# Fitting an antibody to a DUF7716 domain-containing protein

A surface rich in carboxylates poses a chemical problem: a binder that covers them displaces their water and must offer something in return, while also fitting the nonpolar side chains between them. The site studied here, on a DUF7716 domain-containing protein from Burkholderia, posed that problem to an antibody Fv.

Target sequence: MRGPEDFKNRTFQLAEFIAVVRAKAERRAGYDPAWLYDVYGKDGDAELCPQQTIFIGDTVQVDDEDREIYPERVTELGYVFQYACEHFQDVVDLAYRQKPDASIEEVVRCLNHFDRYDDFLDLGPNGMKSQA

Starting Fv: VH: QVQLTESGPGLVAPSQSLSITCTVSGFSISLIAIHWVRQPPGKGLEWLVVIKRKGSTYYNSALKSRLSISKDNSKSQVFLKMNSLQTDDTAMYYCARGMSMAYWGQGTTLTVSS VL: DIELTQSPATLSVTPGDSVSLSCRASQSVSVLLHWYQQKSHESPRLLIKYADFLMSGIPSRFSGSGSGTDFTLSINSVETEDFGMYFCQQNYNNPYTFGGGTKLEIK

Predicted structure:
């Protein structure tokens, strides 16, 4: 396990970063703010796809007027907030816990489901069932 | 630093209506869900309602006819309203953040008494 | 609504004992079952999320297991600060629900 610089402040294909999260390579035991991140994308309204480029950056901050403050690099790239660290990790981990051999497409569907409904998609043994 | 703080009237007469406010800091309520949970004195926890980050709401089945939840993102506030208060609505009222409710406020006591 | 039944209602133990608390769901909740501790006059504290994920800052003597309908919170070698109420909670289906709680008290 190296430092946050191995994954923060850089871009990935979504499929690549899902593999990083599945391996838990981007987190450590215990609380450490340096290892916290948010996921940013070009278009927060579009459905995610496996080949899309995402940016992994510092967490969104909130100023005294309750306005969201994005990392400077995110703003420069024209990216917007897509996923909080907590939610991204939970969705990926729960997808593979339900179905250890889940395809990348199935995991991305779980991410899109959570993004739309704030609920976890039930993959089930032989198929996908929505509980939205 | 994530913080949630509940505030309310403290003491209310039966049959009246209540509004309790959850004021948050250190995060945006447009990005994560907020719940209300209550606890009558000496009793267990009762989940009341969630407002999810995109605005969908889900209510405790037994209390749905008397509850409503709303939020004001510009004030970082979430509001719980409850109608037709009875003495058994006396409880500590908490707000909590996240789908797994990892962050909780300190709670505010509501006493319903004549 | 999914009912969560916790047992036993009360556990009286001596510090150093190891204990298990049970939570049974009326239907499957997959692994979407969470454990909270509540000490006297305090807010609930999330100990374990998703059946077995120990939260940051929670002592390693706490562990969780189970899936579907049967879940267990284990405390290896209870310490004096562990006495209090323990609740399970599911967020698999709305409405979300808590169990009735288990009181862990000194013998």
């Amino acid at each position: 396990m190296r430092g946050p610089e191995d994954f923060k402040n850089r871009t990935f294909q979504l499929a690549e970063f899902i593999a990083v999260v599945r391996a838990k390579a981007e987190r450590r035991a215990g609380y450490d703010p340096a290892w916290l991140y948010d996921v940013y994308g070009k278009d927060g309204d579009a459905e995610l796809c496996p080949q899309q480029t995402i940016f992994i950056g510092d967490t969104v901050q909130v100023d005294d007027e309750d306005r969201e403050i994005y990392p400077e690099r995110v703003t420069e790239l024209g990216y917007v907030f897509q996923y909080a660290c907590e939610h991204f990790q939970d969705v990926v981990d729960l997808a593979y816990r339900q179905k250890p051999d889940a395809s990348i497409e199935e995991v991305v569907r779980c991410l899109n489901h959570f993004d739309r409904y704030d609920d976890f998609l039930d993959l089930g043994p032989n198929g996908m069932k929505s509980q939205a | 630093q994530v913080q949630l703080t509940e505030s309310g009237p403290g003491l209310v007469a039966p049959s009246q209506s209540l509004s309790i406010t959850c004021t948050v800091s250190g995060f945006s309520i447009s990005l994560i869900a907020i719940h209300w949970v209550r606890q009558p004195p000496g009793k267990g926890l009762e989940w009341l309602v969630v407002i999810k980050r995109k605005g969908s709401t889900y209510y405790n089945s037994a209390l749905k006819s008397r509850l409503s939840i709303s939020k004001d993102n510009s004030k970082s506030q979430v509001f719980l309203k409850m109608n037709s208060l009875q003495t058994d609505d006396t409880a500590m009222y908490y707000c909590a953040r996240g789908m797994s409710m990892a962050y909780w406020g300190q709670g505010t006591t509501l006493t319903v008494s004549s | 609504d999914i009912e969560l039944t916790q047992s036993p209602a009360t556990l009286s133990v001596t510090p150093g004992d190891s204990v298990s608390l049970s939570c049974r769901a009326s239907q499957s909740v997959s692994v979407l079952l969470h454990w909270y501790q509540q000490k006297s006059h305090e807010s609930p504290r999330l100990l374990i999320k998703y059946a077995d994920f120990l939260m940051s800052g929670i002592p390693s003597r706490f562990s969780g297991s189970g899936s579907g309908t049967d879940f267990t919170l284990s405390i290896n070698s209870v310490e004096t600060e562990d006495f209090g109420m323990y609740f399970c909670q599911q967020n698999y289906n709305n409405p979300y629900t808590f169990g009735g709680g288990t009181k862990l008290e000194i013998k």

All structures and binding outcomes came from computation, and none was measured. The prefixes H: and L: mark the binder's heavy and light chains, each numbered sequentially, and unprefixed residue numbers belong to the target. Each design was built on and compared with the best so far, called the incumbent.

## Design 1: Isoleucine in place of H:Ser28

In CDR-H1, H:Ser28 lay against Glu68 and hydrogen-bonded to it. The takeaway for isoleucine was that predicted binding held steady, and the incumbent stayed. Isoleucine packed against Val62 and Glu68, but neither it nor H:Ser30 hydrogen-bonded to Glu68. Added packing may have offset the lost bonds.

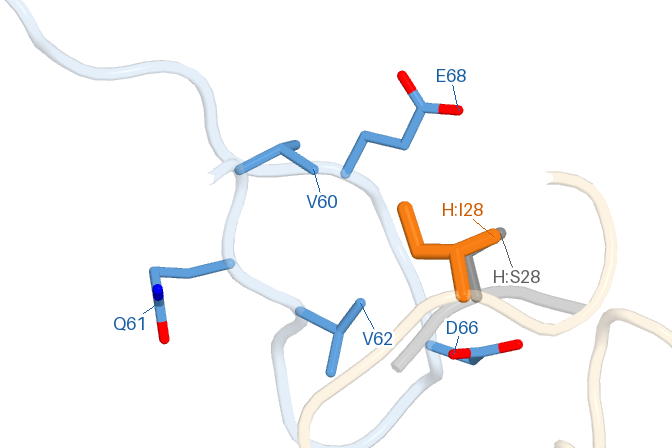
Isoleucine in place of H:Ser28 near Val62 and Glu68, with the old side chain gray, the new one orange and target residues blue. Throughout, dashed lines are the polar contacts of just the one model drawn; the discussion ignores those that don't recur across predictions.

## Design 2: Isoleucine in place of L:Asn93

L:Asn93 in CDR-L3 only grazed Gln131. The isoleucine variant was predicted to be about as effective a binder and was not kept. It found no lasting contact, although L:Tyr92 settled against Asp122, suggesting that the edited position was peripheral.

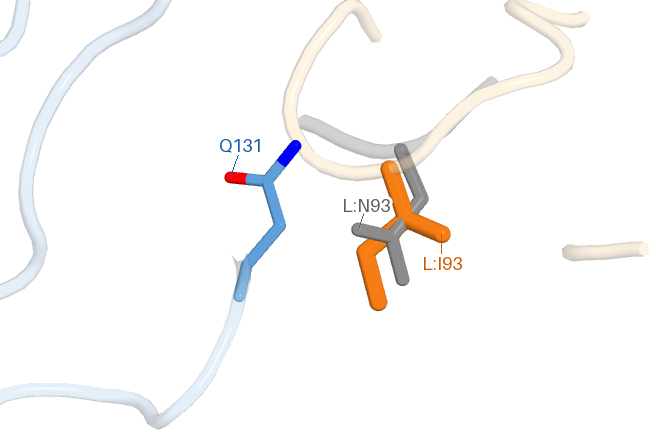
Isoleucine in place of L:Asn93, with Gln131.

## Design 3: Tyrosine in place of H:Phe27

H:Phe27 in CDR-H1 brushed Val62. In the model, tyrosine rendered the binder less sticky toward the target, and it was discarded. The new ring scarcely reached Ala84, and framework residue H:Ser76 lost its hydrogen bond to Asp66. Accommodating the hydroxyl may have disturbed the local geometry.

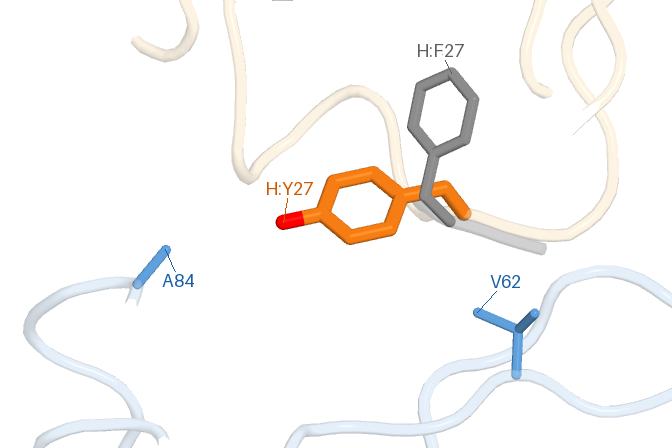
Tyrosine in place of H:Phe27, with Val62 and Ala84.

## Design 4: Isoleucine in place of L:Leu32

L:Leu32 in CDR-L1 rested on the nonpolar pair Leu94 and Phe120. Introduced here, isoleucine roughly conserved predicted affinity, leaving the incumbent unchanged. It touched Leu94 but not Phe120, while H:Lys52 gained a possibly compensating hydrogen bond to the Tyr117 backbone.

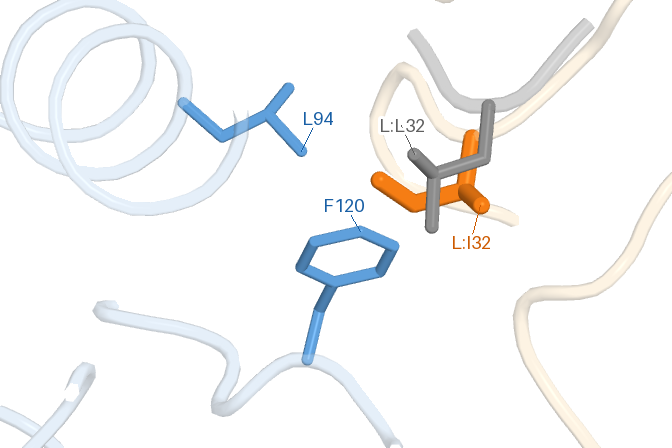
Isoleucine in place of L:Leu32, with Leu94 and Phe120.

## Design 5: Phenylalanine in place of L:Leu32

The same leucine, against Leu94 and Phe120, next became aromatic. For predicted binding the edit was neutral, and leucine stayed. Phenylalanine kept both partners, so its extra bulk apparently added little.

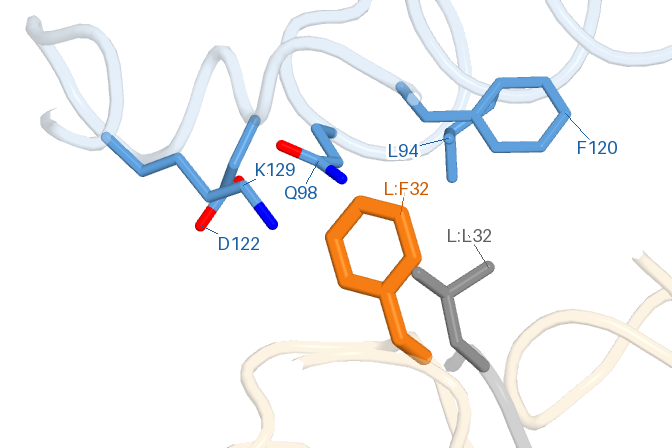
Phenylalanine in place of L:Leu32, with Leu94, Phe120 and Asp122.

## Design 6: Arginine in place of H:Ser30

H:Ser30 in CDR-H1 hydrogen-bonded to Glu68. With arginine, the verdict was that predicted binding improved, and this design became the incumbent. Arginine formed a salt bridge with Glu68 and a hydrogen bond to Tyr70. Its charge probably suited the carboxylate, while its length brought another partner within reach.

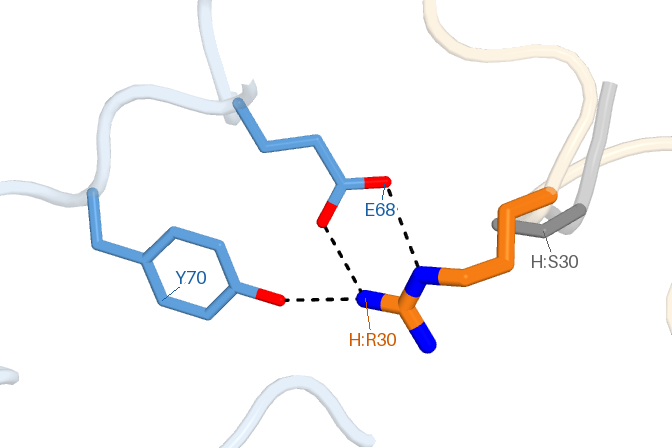
Arginine in place of H:Ser30, with Glu68 and Tyr70.

## Design 7: Edits at H:Phe27, H:Tyr103, L:Val31 and L:Tyr50

This design put leucine in place of H:Phe27, phenylalanine in place of H:Tyr103, glutamine in place of L:Val31 and serine in place of L:Tyr50. The heavy-chain pair had skimmed Val62 and Tyr31, respectively, and L:Val31 had touched Arg97. L:Tyr50 in CDR-L2 had covered Asp90, Leu94 and Phe120 and hydrogen-bonded to Asp90.

The variant was a weaker predicted binder and was dropped. Glutamine still touched Arg97 and the heavy-chain pair made little contact, but serine retained only a hydrogen bond from its backbone to Arg97. Losing the L:Tyr50 side chain was a plausible cause, though not an isolated one.

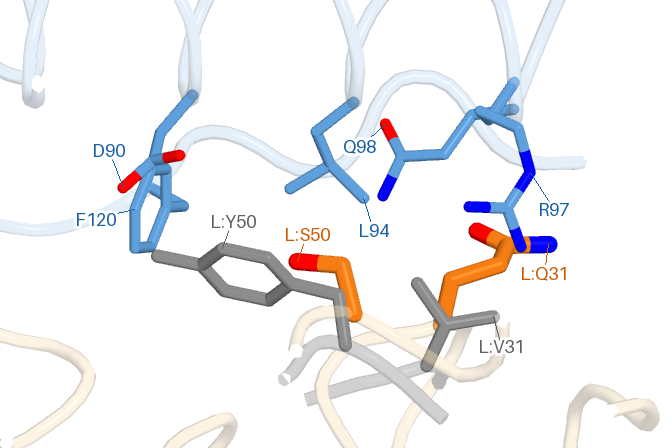
Serine in place of L:Tyr50 and glutamine in place of L:Val31, with Asp90, Leu94, Arg97 and Phe120.

## Design 8: Edits at H:Ile29, H:Arg30, H:Arg53 and L:Met55

Tyrosine went in place of H:Ile29 and glutamate in place of L:Met55, neither of which had a stable target partner. Serine went in place of H:Arg30, which had held Glu68 and Tyr70, and lysine in place of H:Arg53, which had formed salt bridges from CDR-H2 to Asp115 and Asp118.

Together they made the modelled binder less sticky, and none was kept. Tyrosine, glutamate and serine made no persistent contacts, and lysine kept the salt bridge to Asp115 but not Asp118. Poorer charge pairing offered a likely explanation, without singling out one edit.

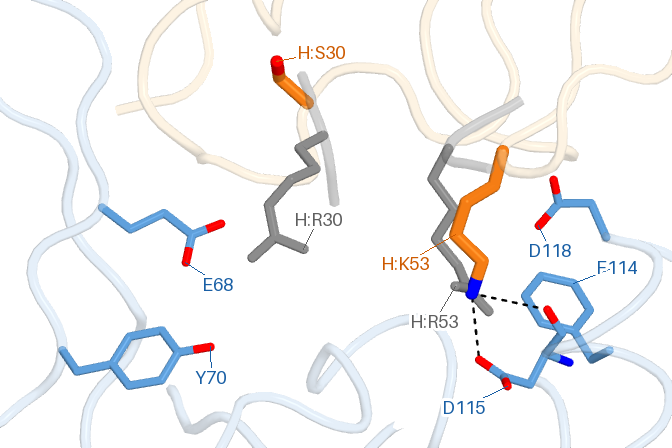
Lysine in place of H:Arg53 and serine in place of H:Arg30, with Glu68, Tyr70, Asp115 and Asp118.

## Design 9: Leucine in place of H:Ser100

H:Ser100 in CDR-H3 had no regular contact with the target. Leucine gave an improved predicted affinity and joined H:Arg30 in the incumbent. It packed against Asp90, while H:Gln1 met Tyr31 and H:Lys54 gained hydrogen bonds to Arg116 and Asp118. The added contact apparently outweighed losing the H:Lys54 salt bridge to Asp115, the L:Tyr50 hydrogen bond to Asp90 and the L:Leu32 contact with Phe120.

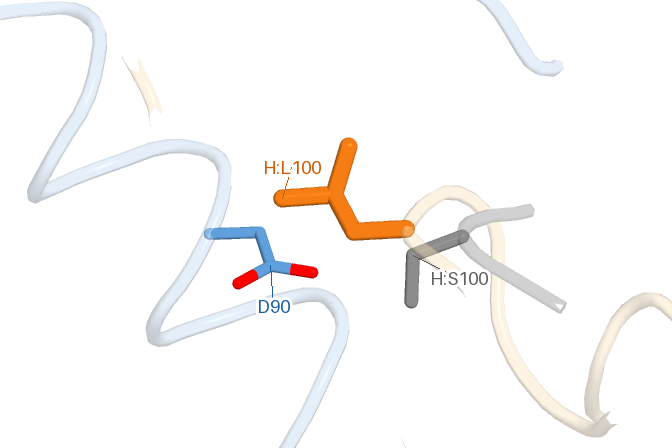
Leucine in place of H:Ser100, with Asp90.

## Design 10: Edits at H:Arg30, H:Ile32, H:Met99 and H:Leu100

Serine returned in place of both H:Arg30, the partner of Glu68 and Tyr70, and H:Leu100, the partner of Asp90. Glycine went in place of H:Ile32, which had lain on helical Glu86 and His87, and leucine in place of H:Met99, which had met Phe114 and Phe120.

For predicted binding the combination was strongly detrimental, and it was rejected. The binder shifted on the target. H:Leu99 kept both aromatic partners and H:Ser30 hydrogen-bonded to Glu68, but glycine lost the helix and H:Ser100 merely grazed Glu86. Undoing both earlier gains while removing further packing probably explained the large decline.

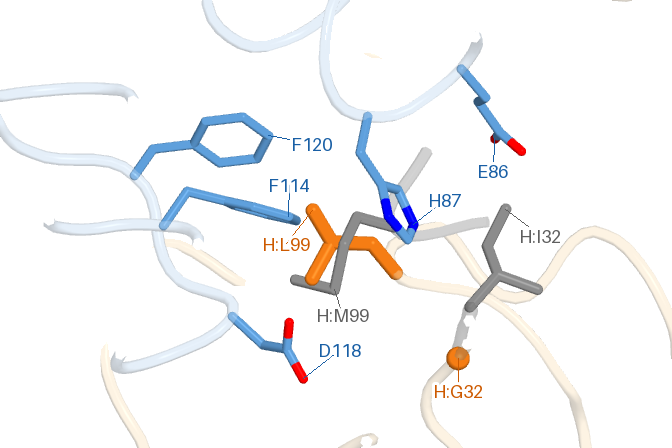
Leucine in place of H:Met99 and glycine in place of H:Ile32, with Glu86, His87, Phe114 and Phe120.

## Design 11: Edits at H:Ser28, H:Arg30, L:Ser56 and L:Tyr92

Arginine in place of H:Ser28 and isoleucine in place of H:Arg30 altered two partners of Glu68. Aspartate went in place of L:Ser56, which had skirted the loop from Arg27 to Gly30, and isoleucine in place of L:Tyr92, which had hydrogen-bonded to Ser130.

The upshot was that predicted binding deteriorated, so the incumbent stood. H:Arg28 formed a salt bridge with Glu68 and touched Val62, and aspartate met Ala29, but neither isoleucine engaged the target. Relocating the salt bridge apparently could not make up for the combined losses, including the bond to Tyr70.

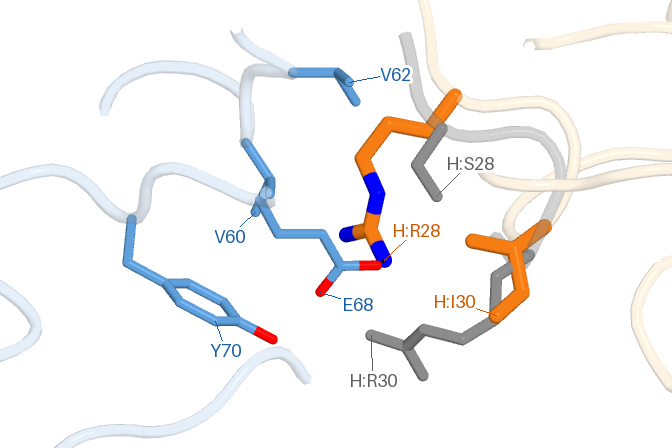
Arginine in place of H:Ser28 and isoleucine in place of H:Arg30, with Val62, Glu68 and Tyr70.

## Design 12: Phenylalanine in place of L:Leu32

This edit recurred in an incumbent carrying H:Arg30 and H:Leu100, where L:Leu32 touched only Leu94. The variant was predicted to be a far weaker binder and was discarded. The ring reached Leu94, Phe120 and Asp122, but H:Gln1 left Tyr31, H:Ile32 left Glu86 and H:Lys54 lost its bond to Arg116. Since the edit had been neutral earlier, its bulk may have conflicted specifically with the newer heavy-chain fit.

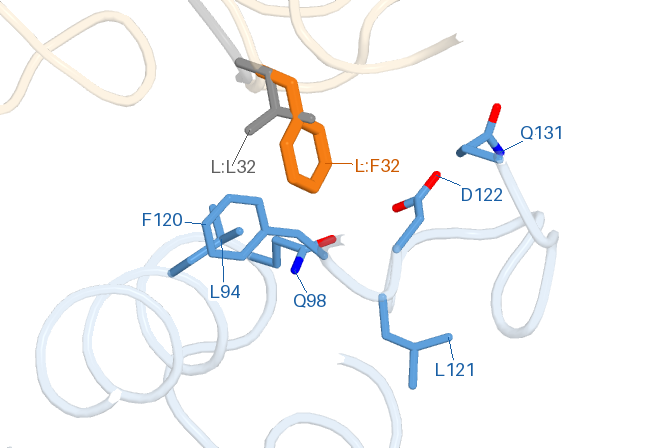
Phenylalanine in place of L:Leu32, with Leu94, Phe120 and Asp122.

## Design 13: Edits at H:Ser28, H:Leu31, H:Ile32 and H:Ala102

CDR-H1 received proline in place of H:Ser28, histidine in place of H:Leu31 and phenylalanine in place of H:Ile32. The serine had contacted Glu68, the leucine Val60 and Phe81, and the isoleucine Glu86 and His87. CDR-H3 received tyrosine in place of H:Ala102, which had hardly reached Glu86.

These edits rendered the modelled binder stickier, and all entered the incumbent. Proline lay against Val60, Val62 and Glu68, histidine kept Phe81 and hydrogen-bonded to Glu68, and phenylalanine spanned Ala84, Glu86 and His87. Tyrosine covered Glu86 and Asp90, hydrogen-bonding to the latter, although H:Arg30 lost its bond to Tyr70. The rings probably broadened packing while supplying polar partners to carboxylates, but no edit could be credited alone.

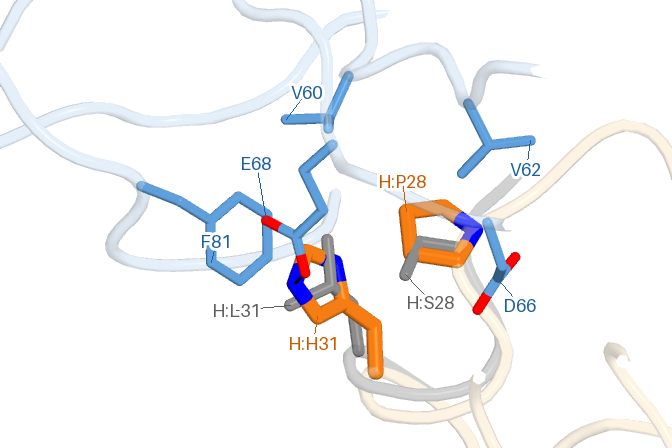
Histidine in place of H:Leu31 and proline in place of H:Ser28, with Val60, Val62, Glu68 and Phe81.

## Design 14: Glutamate in place of L:Phe53

L:Phe53 in CDR-L2 leaned on Lys24 and Asp93. Introducing glutamate left computed affinity essentially conserved, and phenylalanine stayed. The carboxylate formed a salt bridge with Lys24 but sat near Asp93, so attraction and repulsion may have cancelled.

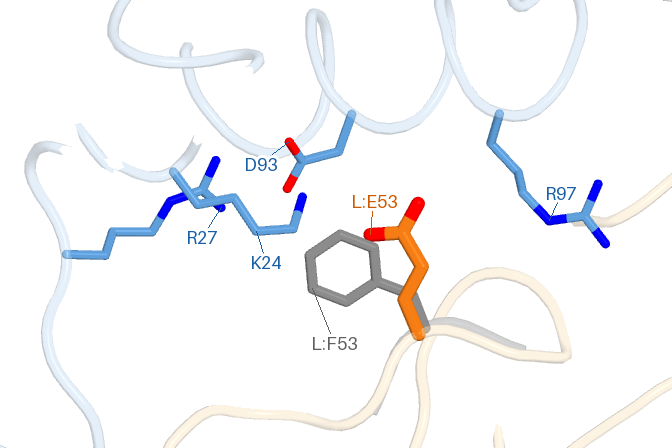
Glutamate in place of L:Phe53, with Lys24 and Asp93.

## Design 15: Edits at H:Phe27, H:Tyr103, L:Ala51 and L:Tyr92

The edits were glutamate in place of H:Phe27, phenylalanine in place of H:Tyr103, valine in place of L:Ala51 and arginine in place of L:Tyr92. The first had brushed Val62 and Asp66, the second Tyr31 and Glu86, and the third Arg97, while the fourth had no settled partner.

For predicted binding the set was neutral, and it was not adopted. Glutamate touched Thr59 but approached the like-charged Asp38, phenylalanine met Tyr31, and the light-chain pair remained marginal. Hydrogen bonds gained elsewhere to Val62 and Tyr70 perhaps balanced those lost to Glu68 and Asp66.

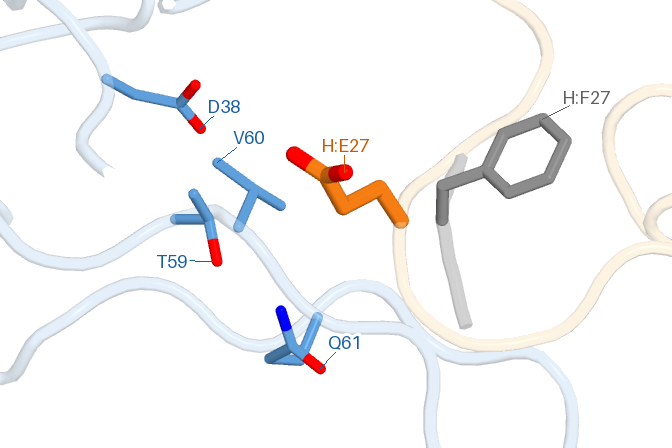
Glutamate in place of H:Phe27, with Asp38 and Thr59.

## What the target wanted from a binder

Design 13 was the best overall, with a confidently modelled interface and far better predicted binding than the start. It carried H:Pro28, H:Arg30, H:His31, H:Phe32, H:Leu100 and H:Tyr102, with the light chain unchanged.

Final Fv: VH: QVQLTESGPGLVAPSQSLSITCTVSGFPIRHFAIHWVRQPPGKGLEWLVVIKRKGSTYYNSALKSRLSISKDNSKSQVFLKMNSLQTDDTAMYYCARGMLMYYWGQGTTLTVSS VL: DIELTQSPATLSVTPGDSVSLSCRASQSVSVLLHWYQQKSHESPRLLIKYADFLMSGIPSRFSGSGSGTDFTLSINSVETEDFGMYFCQQNYNNPYTFGGGTKLEIK

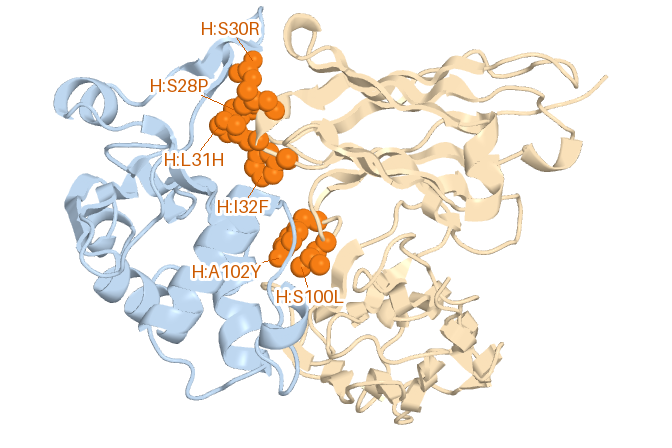
The final complex, with the target pale blue, the binder pale orange and side chains that differ from the start as orange spheres.

The predictions favored complementary charges: H:Arg30 at Glu68, H:Arg53 at Asp115 and Asp118, and, in pairs never edited, H:Arg97 at Glu86, L:Lys49 at Asp90 and Asp93, and L:Asp52 at the target's Arg97. Nonpolar target residues were met by H:Pro28, H:Phe32, H:Met99 and L:Leu32, while H:His31, H:Tyr102 and L:Tyr50 supplied rings that both packed and hydrogen-bonded. H:Leu100 was favored when introduced, although it had no steady target contact in the final model.

The predictions disfavored tyrosine in place of H:Phe27 and, once the heavy chain had changed, phenylalanine in place of L:Leu32. They also disfavored combinations that removed H:Arg30 or H:Arg53, or that left only a tiny residue at H:32 or L:50.